# Fitting a helical minibinder to a Bacillales stress protein

The site on this metalloregulation DNA-binding stress protein from Bacillales poses a mixed chemical problem. One stretch of its mostly helical surface is rich in glutamate and aspartate, while the next presents lysines and a tryptophan. A binder has to cover the nonpolar surfaces while giving the charged groups partners that can compete with water.

Target sequence: MSKLNDSLNVQLSNWSVLYIKLHHFHWYVKGPHFPVLHVKFEELYELAALKLDELAERILAIEGSPVSTMKEFLSLATIKEADKANSENDMLSATIADLQQLVKGLEETAVIAEEKANDAATADILTGQIEELQKQIWMLKSTLG

Starting minibinder sequence: QSRRQRLLRAQQPLWQQRNFLLRQRRPIRRAIRELQASGDKSGAVQAEIASLEVEVAAIVAIIEGVEAALDEVERALQ

Co-folded model of the target and the binder:
Amino acid sequence: MSKLNDSLNVQLSNWSVLYIKLHHFHWYVKGPHFPVLHVKFEELYELAALKLDELAERILAIEGSPVSTMKEFLSLATIKEADKANSENDMLSATIADLQQLVKGLEETAVIAEEKANDAATADILTGQIEELQKQIWMLKSTLG
Amino acid sequence: QSRRQRLLRAQQPLWQQRNFLLRQRRPIRRAIRELQASGDKSGAVQAEIASLEVEVAAIVAIIEGVEAALDEVERALQ
């Protein structure tokens, strides 16, 4: 298995842990902005579902082996699971930090794809995920004020 | 608008420009690698490699400037 396969699996695992973490925020958010944040966290976990599938299918397309168990996701991910009690602002801040960490990981994987694997298509997919995350980070930071 | 909101808004076009430049650079770098791997040392092929390397260097210089601007904005947000 290539270094690109291993790096993609870290990012697949990050998206997968984040998917569940965003469900936790969607379920447990409380406060004056509940109607907006409840919807926003749902939109974000729907995004995470699409992006994790995109990575898993790309791994298969380049003849790699995507990880696919909760144990594997937790073992590889650098994003931490949700904490128990959070305010609206704590949930937003945690989400922003996780998305920023994911951008860094995706950038590292894109360098591996381009420079080690000579795989421009995978690098372009990863840049597309980075673009979407940068937009979401901007929106969430603007929500914090 | 607050200073924070202006800084956050300023980041968006910088990120977009950086991502665009990365996508522009990728096929050029691939073309260089393919020509180098061909083993063809003719003057025409070497001139093409040199021309593509100049193009990559120009893109890299712009990327470095955009990354420096992004770093400056991020420091101002801290």

All structures and outcomes here are computed predictions, and none has been tested by experiment.

The 78-residue binder meets the site with its first helix, where every mutation below lies. Residues numbered above 100 belong to the target, and the others to the binder. Each design is made from the running best and compared with it.

## The edge around the target's N118 loop

Bearing the R30K mutation, the binder is predicted to bind the target more strongly than the starting design. R30 only grazes the target's N118 and A120, whereas K30 donates a hydrogen bond to the backbone of N118. The shorter lysine may place its charged tip more comfortably against this loop. R30K is carried forward.

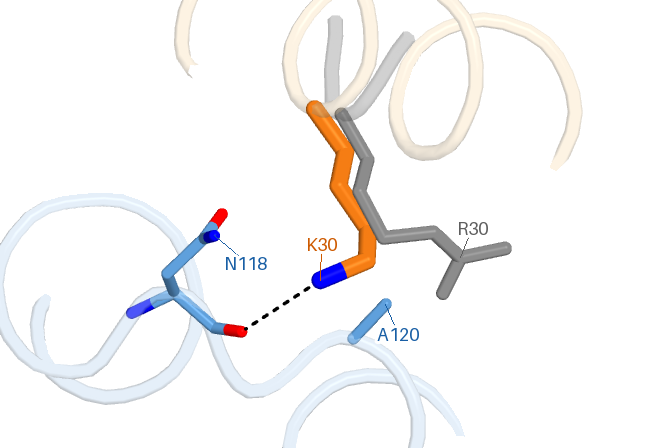
R30K beside target N118 and A120, with the old side chain in gray, the new one in orange and target residues in blue. Throughout, dashed lines are the polar contacts of just the one model drawn; the text goes by what most predictions agree on, which may be fewer bonds.

The R33I variant seems, in the model, to bind about as strongly as the running best. R33 lies against E114 and N118 and hydrogen-bonds to both, while isoleucine keeps only the packing on N118. Farther away, Q5 and Q12 also give up contacts. The hydrogen bonds of R33 may be worth little, as is common where water can replace them. R33 stays.

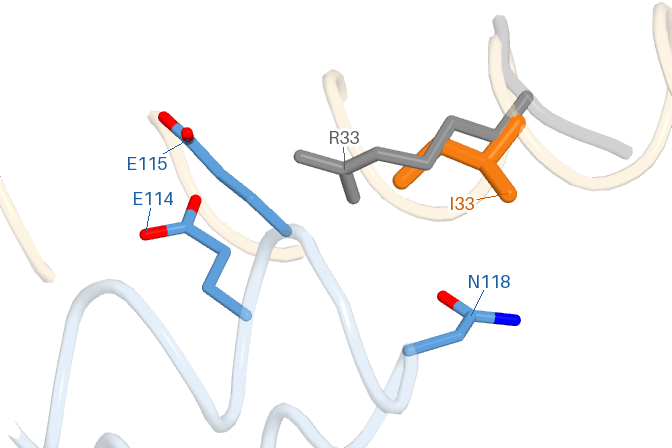
R33I with target E114, E115 and N118.

## Along the target helix from D124 to S142

The W15R variant is predicted to bind the target far worse. W15 rests against the target's Q134, and with arginine in its place the binder has no reliable modelled position, so new contacts cannot be described. The broad, rigid indole probably supplies a packing surface that a flexible, charged chain cannot. W15 is kept.

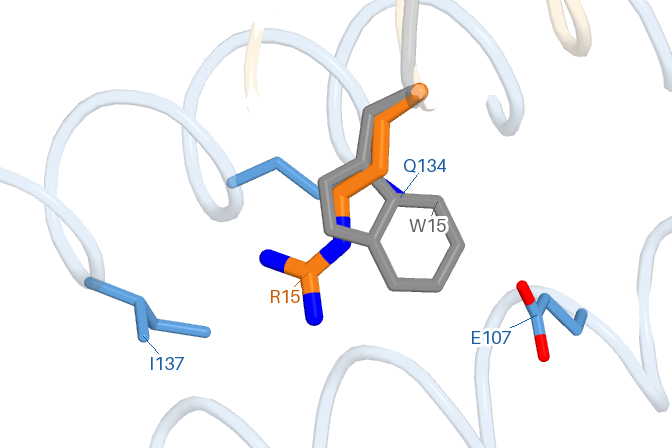
W15R laid onto the earlier design's pose, with target E107, Q134 and I137.

With R23H, the complex is expected to form less readily. R23 makes a salt bridge with the target's E131. Histidine instead hydrogen-bonds to D124 and sits against D124 and T127, while K30 loses its bond to N118 and R33 its packing on E114. A short, mostly neutral ring appears to be a poor substitute for a long cation among these carboxylates. R23 remains.

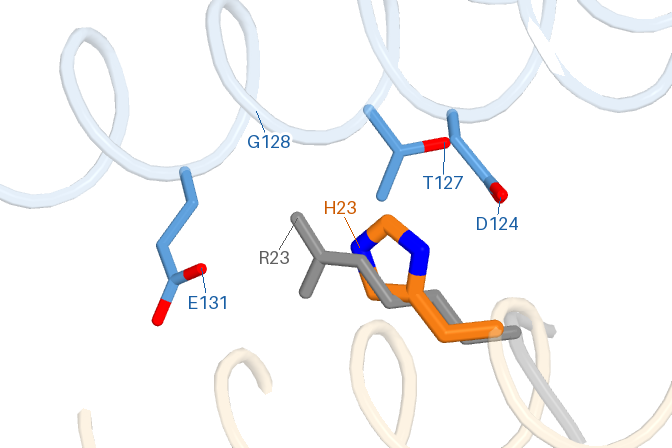
R23H with target D124, T127, G128 and E131.

Carrying Q12Y, the binder is computed to bind more strongly. Q12 touches W138 and hydrogen-bonds to the backbone of Q134. Tyrosine gives up that bond and spreads across Q134, K135 and W138. Elsewhere, W15 gains contact with I137 and R26 with A120, although K30 loses its bond to N118. An aromatic ring plausibly suits this patch, where a tryptophan adjoins the carbon-rich stems of polar side chains. Q12Y joins the running best.

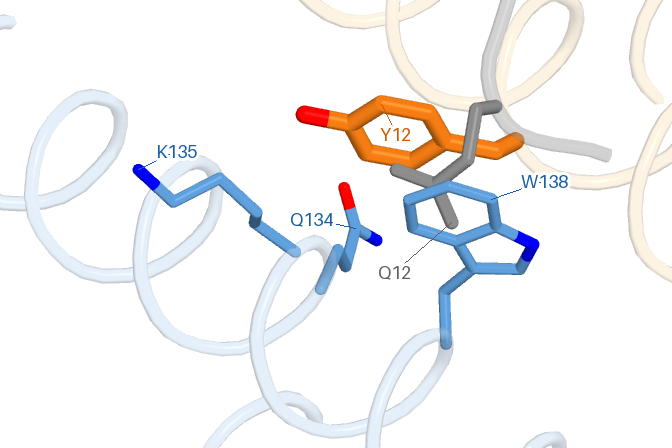
Q12Y with target Q134, K135 and W138.

The predictions suggest that the L8Y variant binds about as strongly as the running best. L8 leans on the target's K141. Tyrosine does too, and also reaches S142 and hydrogen-bonds to the backbone of G145. Q5 and Q11 gain hydrogen bonds, while R4 loses its bond to the K141 backbone. The added polar contacts may only repay that loss and the cost of displacing water. L8 stays.

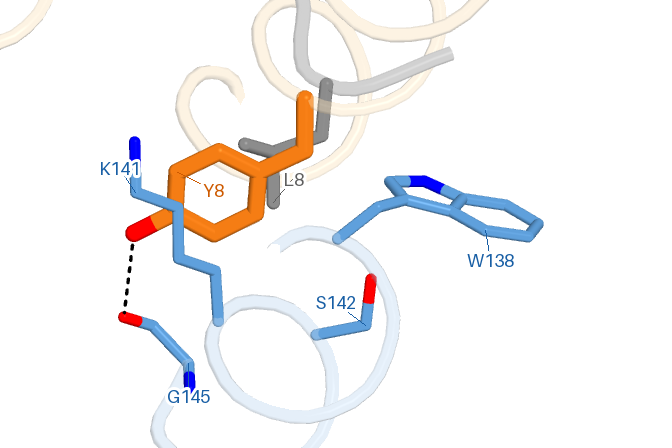
L8Y with target W138, K141, S142 and G145.

The Y12N variant binds far worse in the model. Asparagine scarcely reaches Q134, K135 and W138, all of which tyrosine covers, and W15 loses contact with I137. K30 recovers its hydrogen bond to N118, but this does not compensate. Together with the glutamine result, this suggests that position 12 needs both reach and a broad face. Y12 is retained.

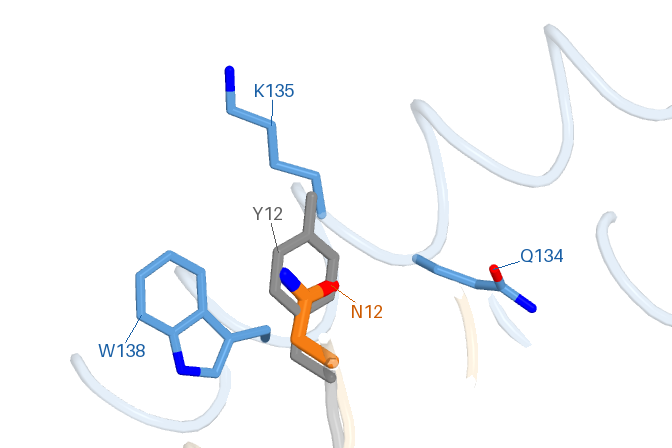
Y12N with target Q134, K135 and W138.

## The acidic patch at E114 and D124

After R26K, the complex is predicted to form far less readily. R26 forms salt bridges with the target's E114 and D124, hydrogen-bonds to T127, and lies along E114, A120 and A123. The lysine variant cannot be placed on the target with confidence. Since both residues are cations, charge alone is evidently insufficient. Lysine may lack the flat, wide end needed to span these partners. The mutation is dropped.

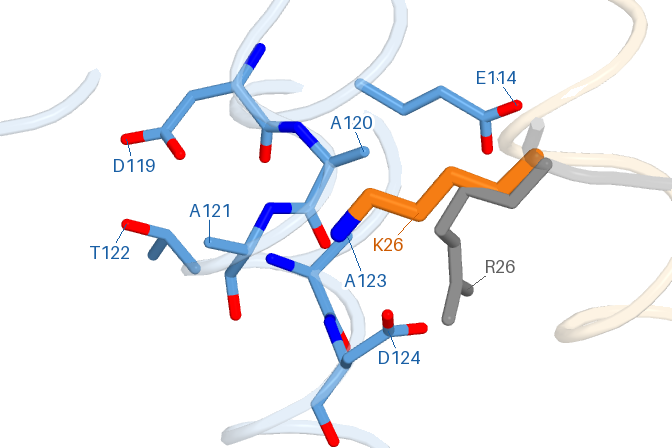
R26K laid onto the earlier design's pose, with target E114 and D119 through D124.

## Around W138 and the flanks of the binding helix

Bearing R9D, the binder is expected to bind more strongly. R9 only brushes the target's W138, whereas aspartate forms a hydrogen bond with it. A carboxylate can accept a bond from the indole NH, which an arginine side chain cannot. Removing a positive charge near the target's lysines may also help. R9D is carried forward.

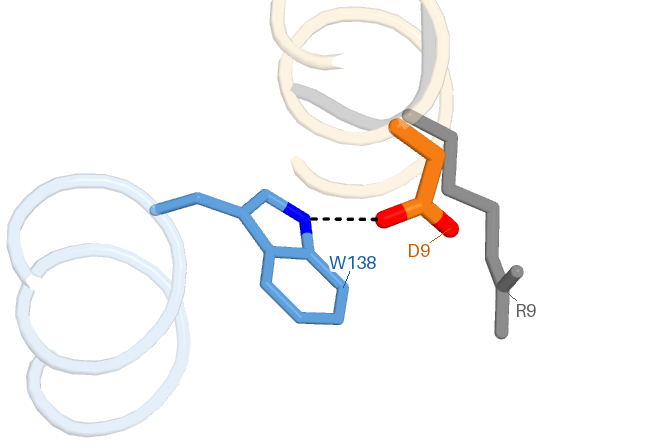
R9D beside target W138.

It seems from the model that the Q24K variant binds about as strongly as the running best. Neither glutamine nor lysine makes a lasting contact with the target here. Extra positive charge apparently offers little without a partner in reach, even near an acidic surface. Q24 stays.

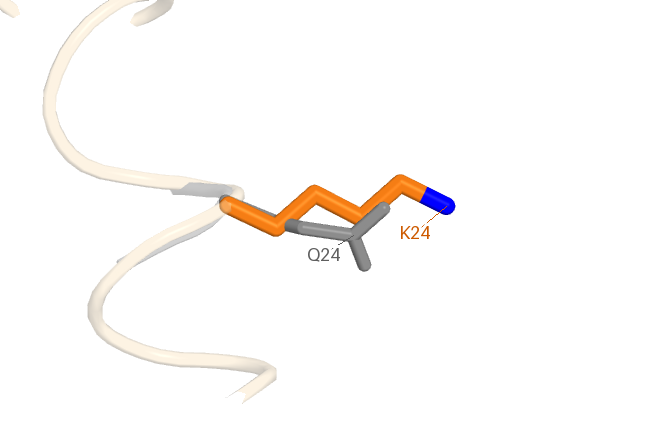
Q24K, with no target residue close enough to be drawn.

The R33Y variant is predicted to bind about as well as the running best. Arginine's hydrogen bonds to N118 and the E114 backbone give way to a ring resting on N118. Nearby, R29 gains a salt bridge with E114 and contact with E115. As with isoleucine, this edge position appears to tolerate trading hydrogen bonds for packing. R33 is kept.

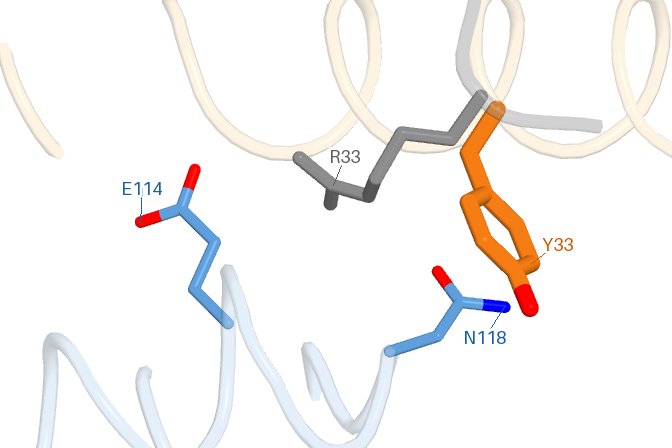
R33Y with target E114 and N118.

With L8A, the modelled complex forms less readily. Alanine still touches K141, as leucine does, and also meets W138. R4 now lies against K141 and L144 but loses its hydrogen bond to the K141 backbone, and Q5 loses its bond to S142. A larger side chain at position 8 may maintain the spacing that suits this end of the helix. L8 remains.

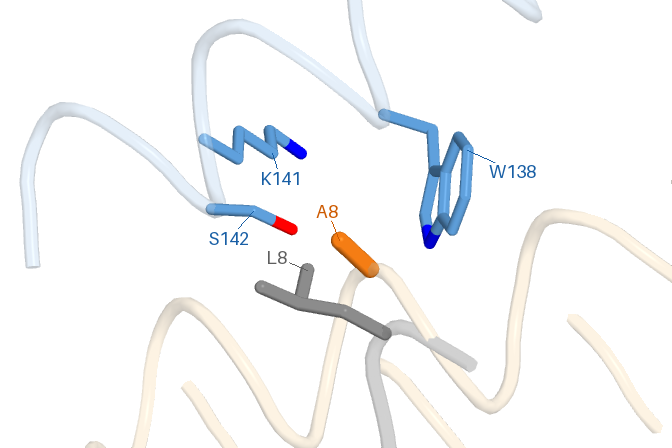
L8A with target W138, K141 and S142.

## The middle of the interface

Carrying R18H, the binder has essentially unchanged predicted binding strength. R18 forms a salt bridge with the target's E107, while histidine finds no steady partner. This ion pair may gain little over leaving both charges in water, so a salt bridge in a structure need not be an important one. R18 stays.

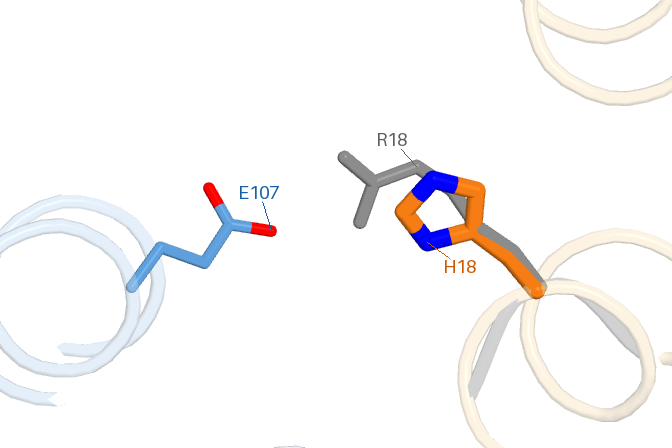
R18H beside target E107.

The N19T variant appears, by prediction, to bind less strongly than the running best. Both side chains sit against T127 and E131, but only asparagine hydrogen-bonds to Q134. Threonine's hydroxyl lies closer to the backbone and probably cannot reach, making the lost bond the likeliest cause. N19 is retained.

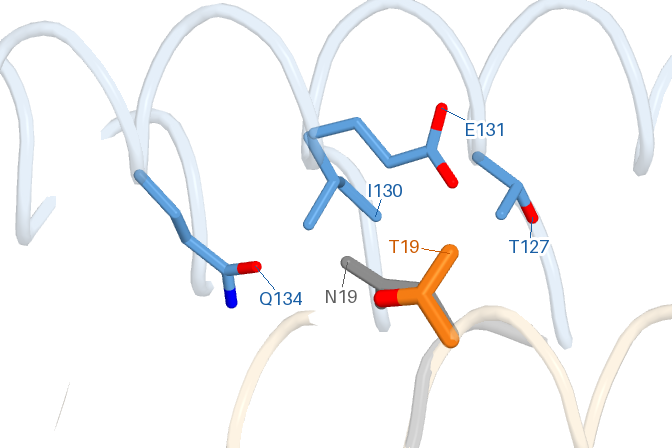
N19T with target T127, I130, E131 and Q134.

## The target's C-terminal end and the acidic patch

The L8Y variant, now made with D9 present, is again computed to bind about as well as the running best. Tyrosine keeps leucine's contact with K141 and adds a hydrogen bond to the G145 backbone. Q11 gains a bond to K141 as R4 loses one to that residue's backbone. The exchange looks even with either residue at position 9, and L8 stays.

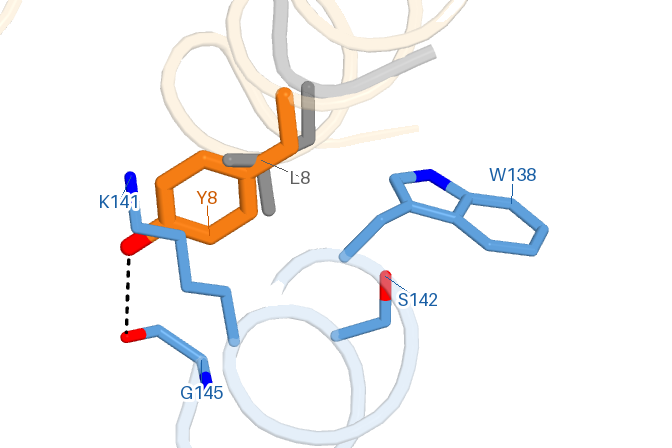
L8Y with target W138, K141, S142 and G145.

Upon R26Y, the complex is predicted to form more readily. Tyrosine gives up arginine's salt bridges but preserves the hydrogen bond to T127 and the packing on E114, A120 and A123, and it also lies against D124. Other binder residues take up the acids: R23 pairs with D124, and R25 and R29 with E114. Read alongside R26K, this suggests that position 26 needs a flat group able to hydrogen-bond, while its neighbors can supply the charge. R26Y joins the running best.

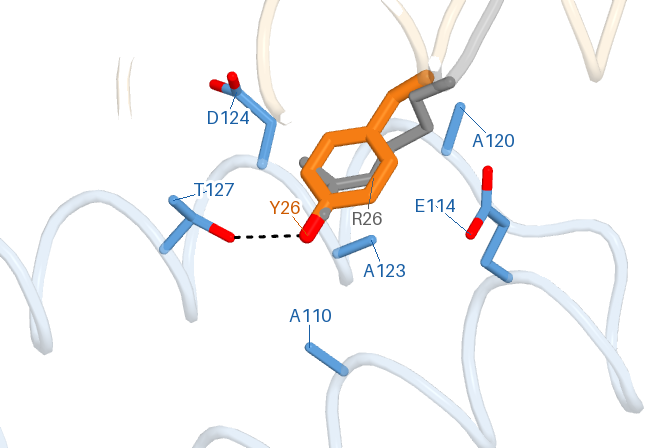
R26Y with target A110, E114, A120, A123, D124 and T127.

## The indole of target W138

Bearing D9W, the binder is expected to bind less strongly. Tryptophan lies against the target's W138 in place of aspartate's hydrogen bond. The backbone of L8 picks up a bond to W138, and Q5 loses its packing on S142. Aromatic bulk seems to suit this position less than a small acceptor does. D9 is kept.

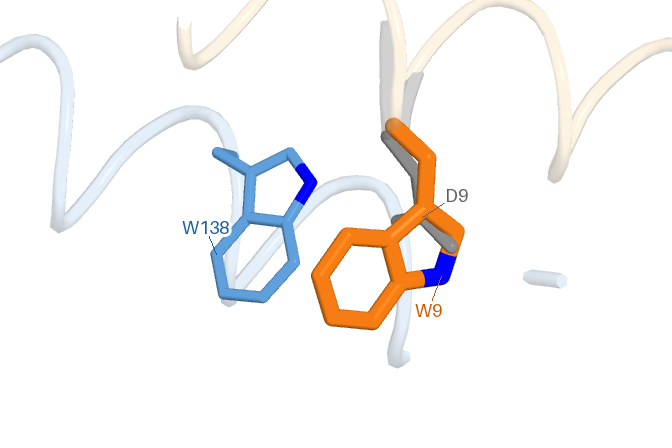
D9W beside target W138.

The model suggests that the D9R variant binds less strongly than the running best. Restoring the starting arginine replaces the hydrogen bond to W138 with a glancing touch, and Q5 loses both its hydrogen bond and its packing with S142. The preference for aspartate thus holds with Y26 present, consistent with the value of an acceptor here. D9 remains.

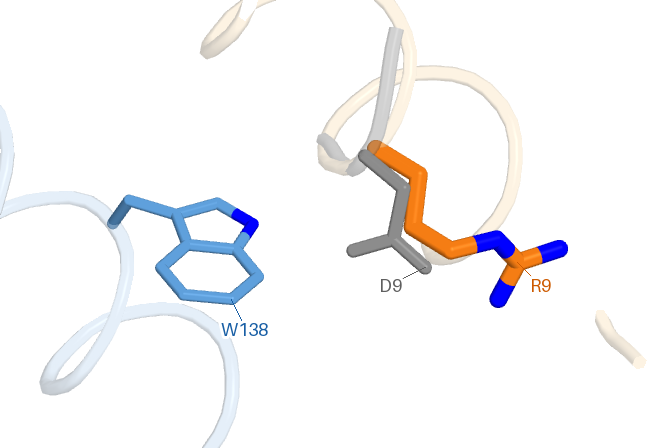
D9R beside target W138.

## What this target wants from a binder

The best design combines R9D, Q12Y, R26Y and R30K. It is predicted to bind far better than the start, and its interface is modelled with confidence.

Final sequence: QSRRQRLLDAQYPLWQQRNFLLRQRYPIRKAIRELQASGDKSGAVQAEIASLEVEVAAIVAIIEGVEAALDEVERALQ

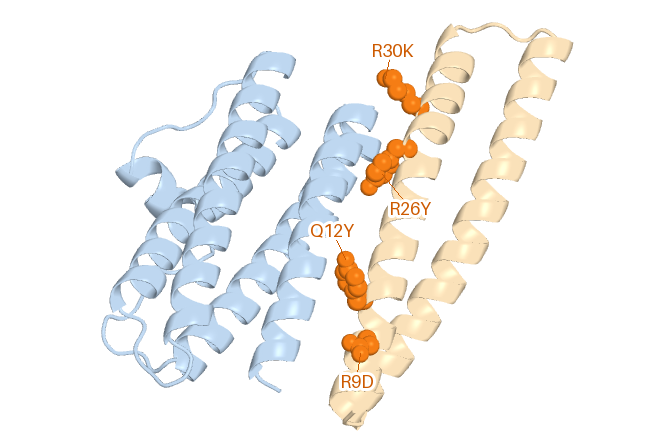
The final complex, with the target in pale blue, the binder in pale orange and side chains that differ from the start as orange spheres.

The predictions favor a helix with broad, flat side chains spaced along one face. Y12 covers the target's Q134, K135 and W138, W15 rests on Q134 and I137, and Y26 lies over A120 and A123 while hydrogen-bonding to T127.

Around these rings, they favor well-placed polar groups: an acceptor at position 9 for W138, asparagine at 19 for Q134, and arginine at 23 for D124 and E131. Lysine is preferred to arginine at 30, although its bond to N118 comes and goes between designs. Position 8 does as well with tyrosine as with leucine, and positions 18, 24 and 33 tolerate the replacements tried.

The predictions disfavor small side chains at 8 and 12, arginine at 15, lysine at 26, threonine at 19, histidine at 23, and tryptophan or arginine at 9. Despite the target's many acids, positive charge is no substitute for shape, and it appears most useful where it reaches a carboxylate beside a well-packed surface.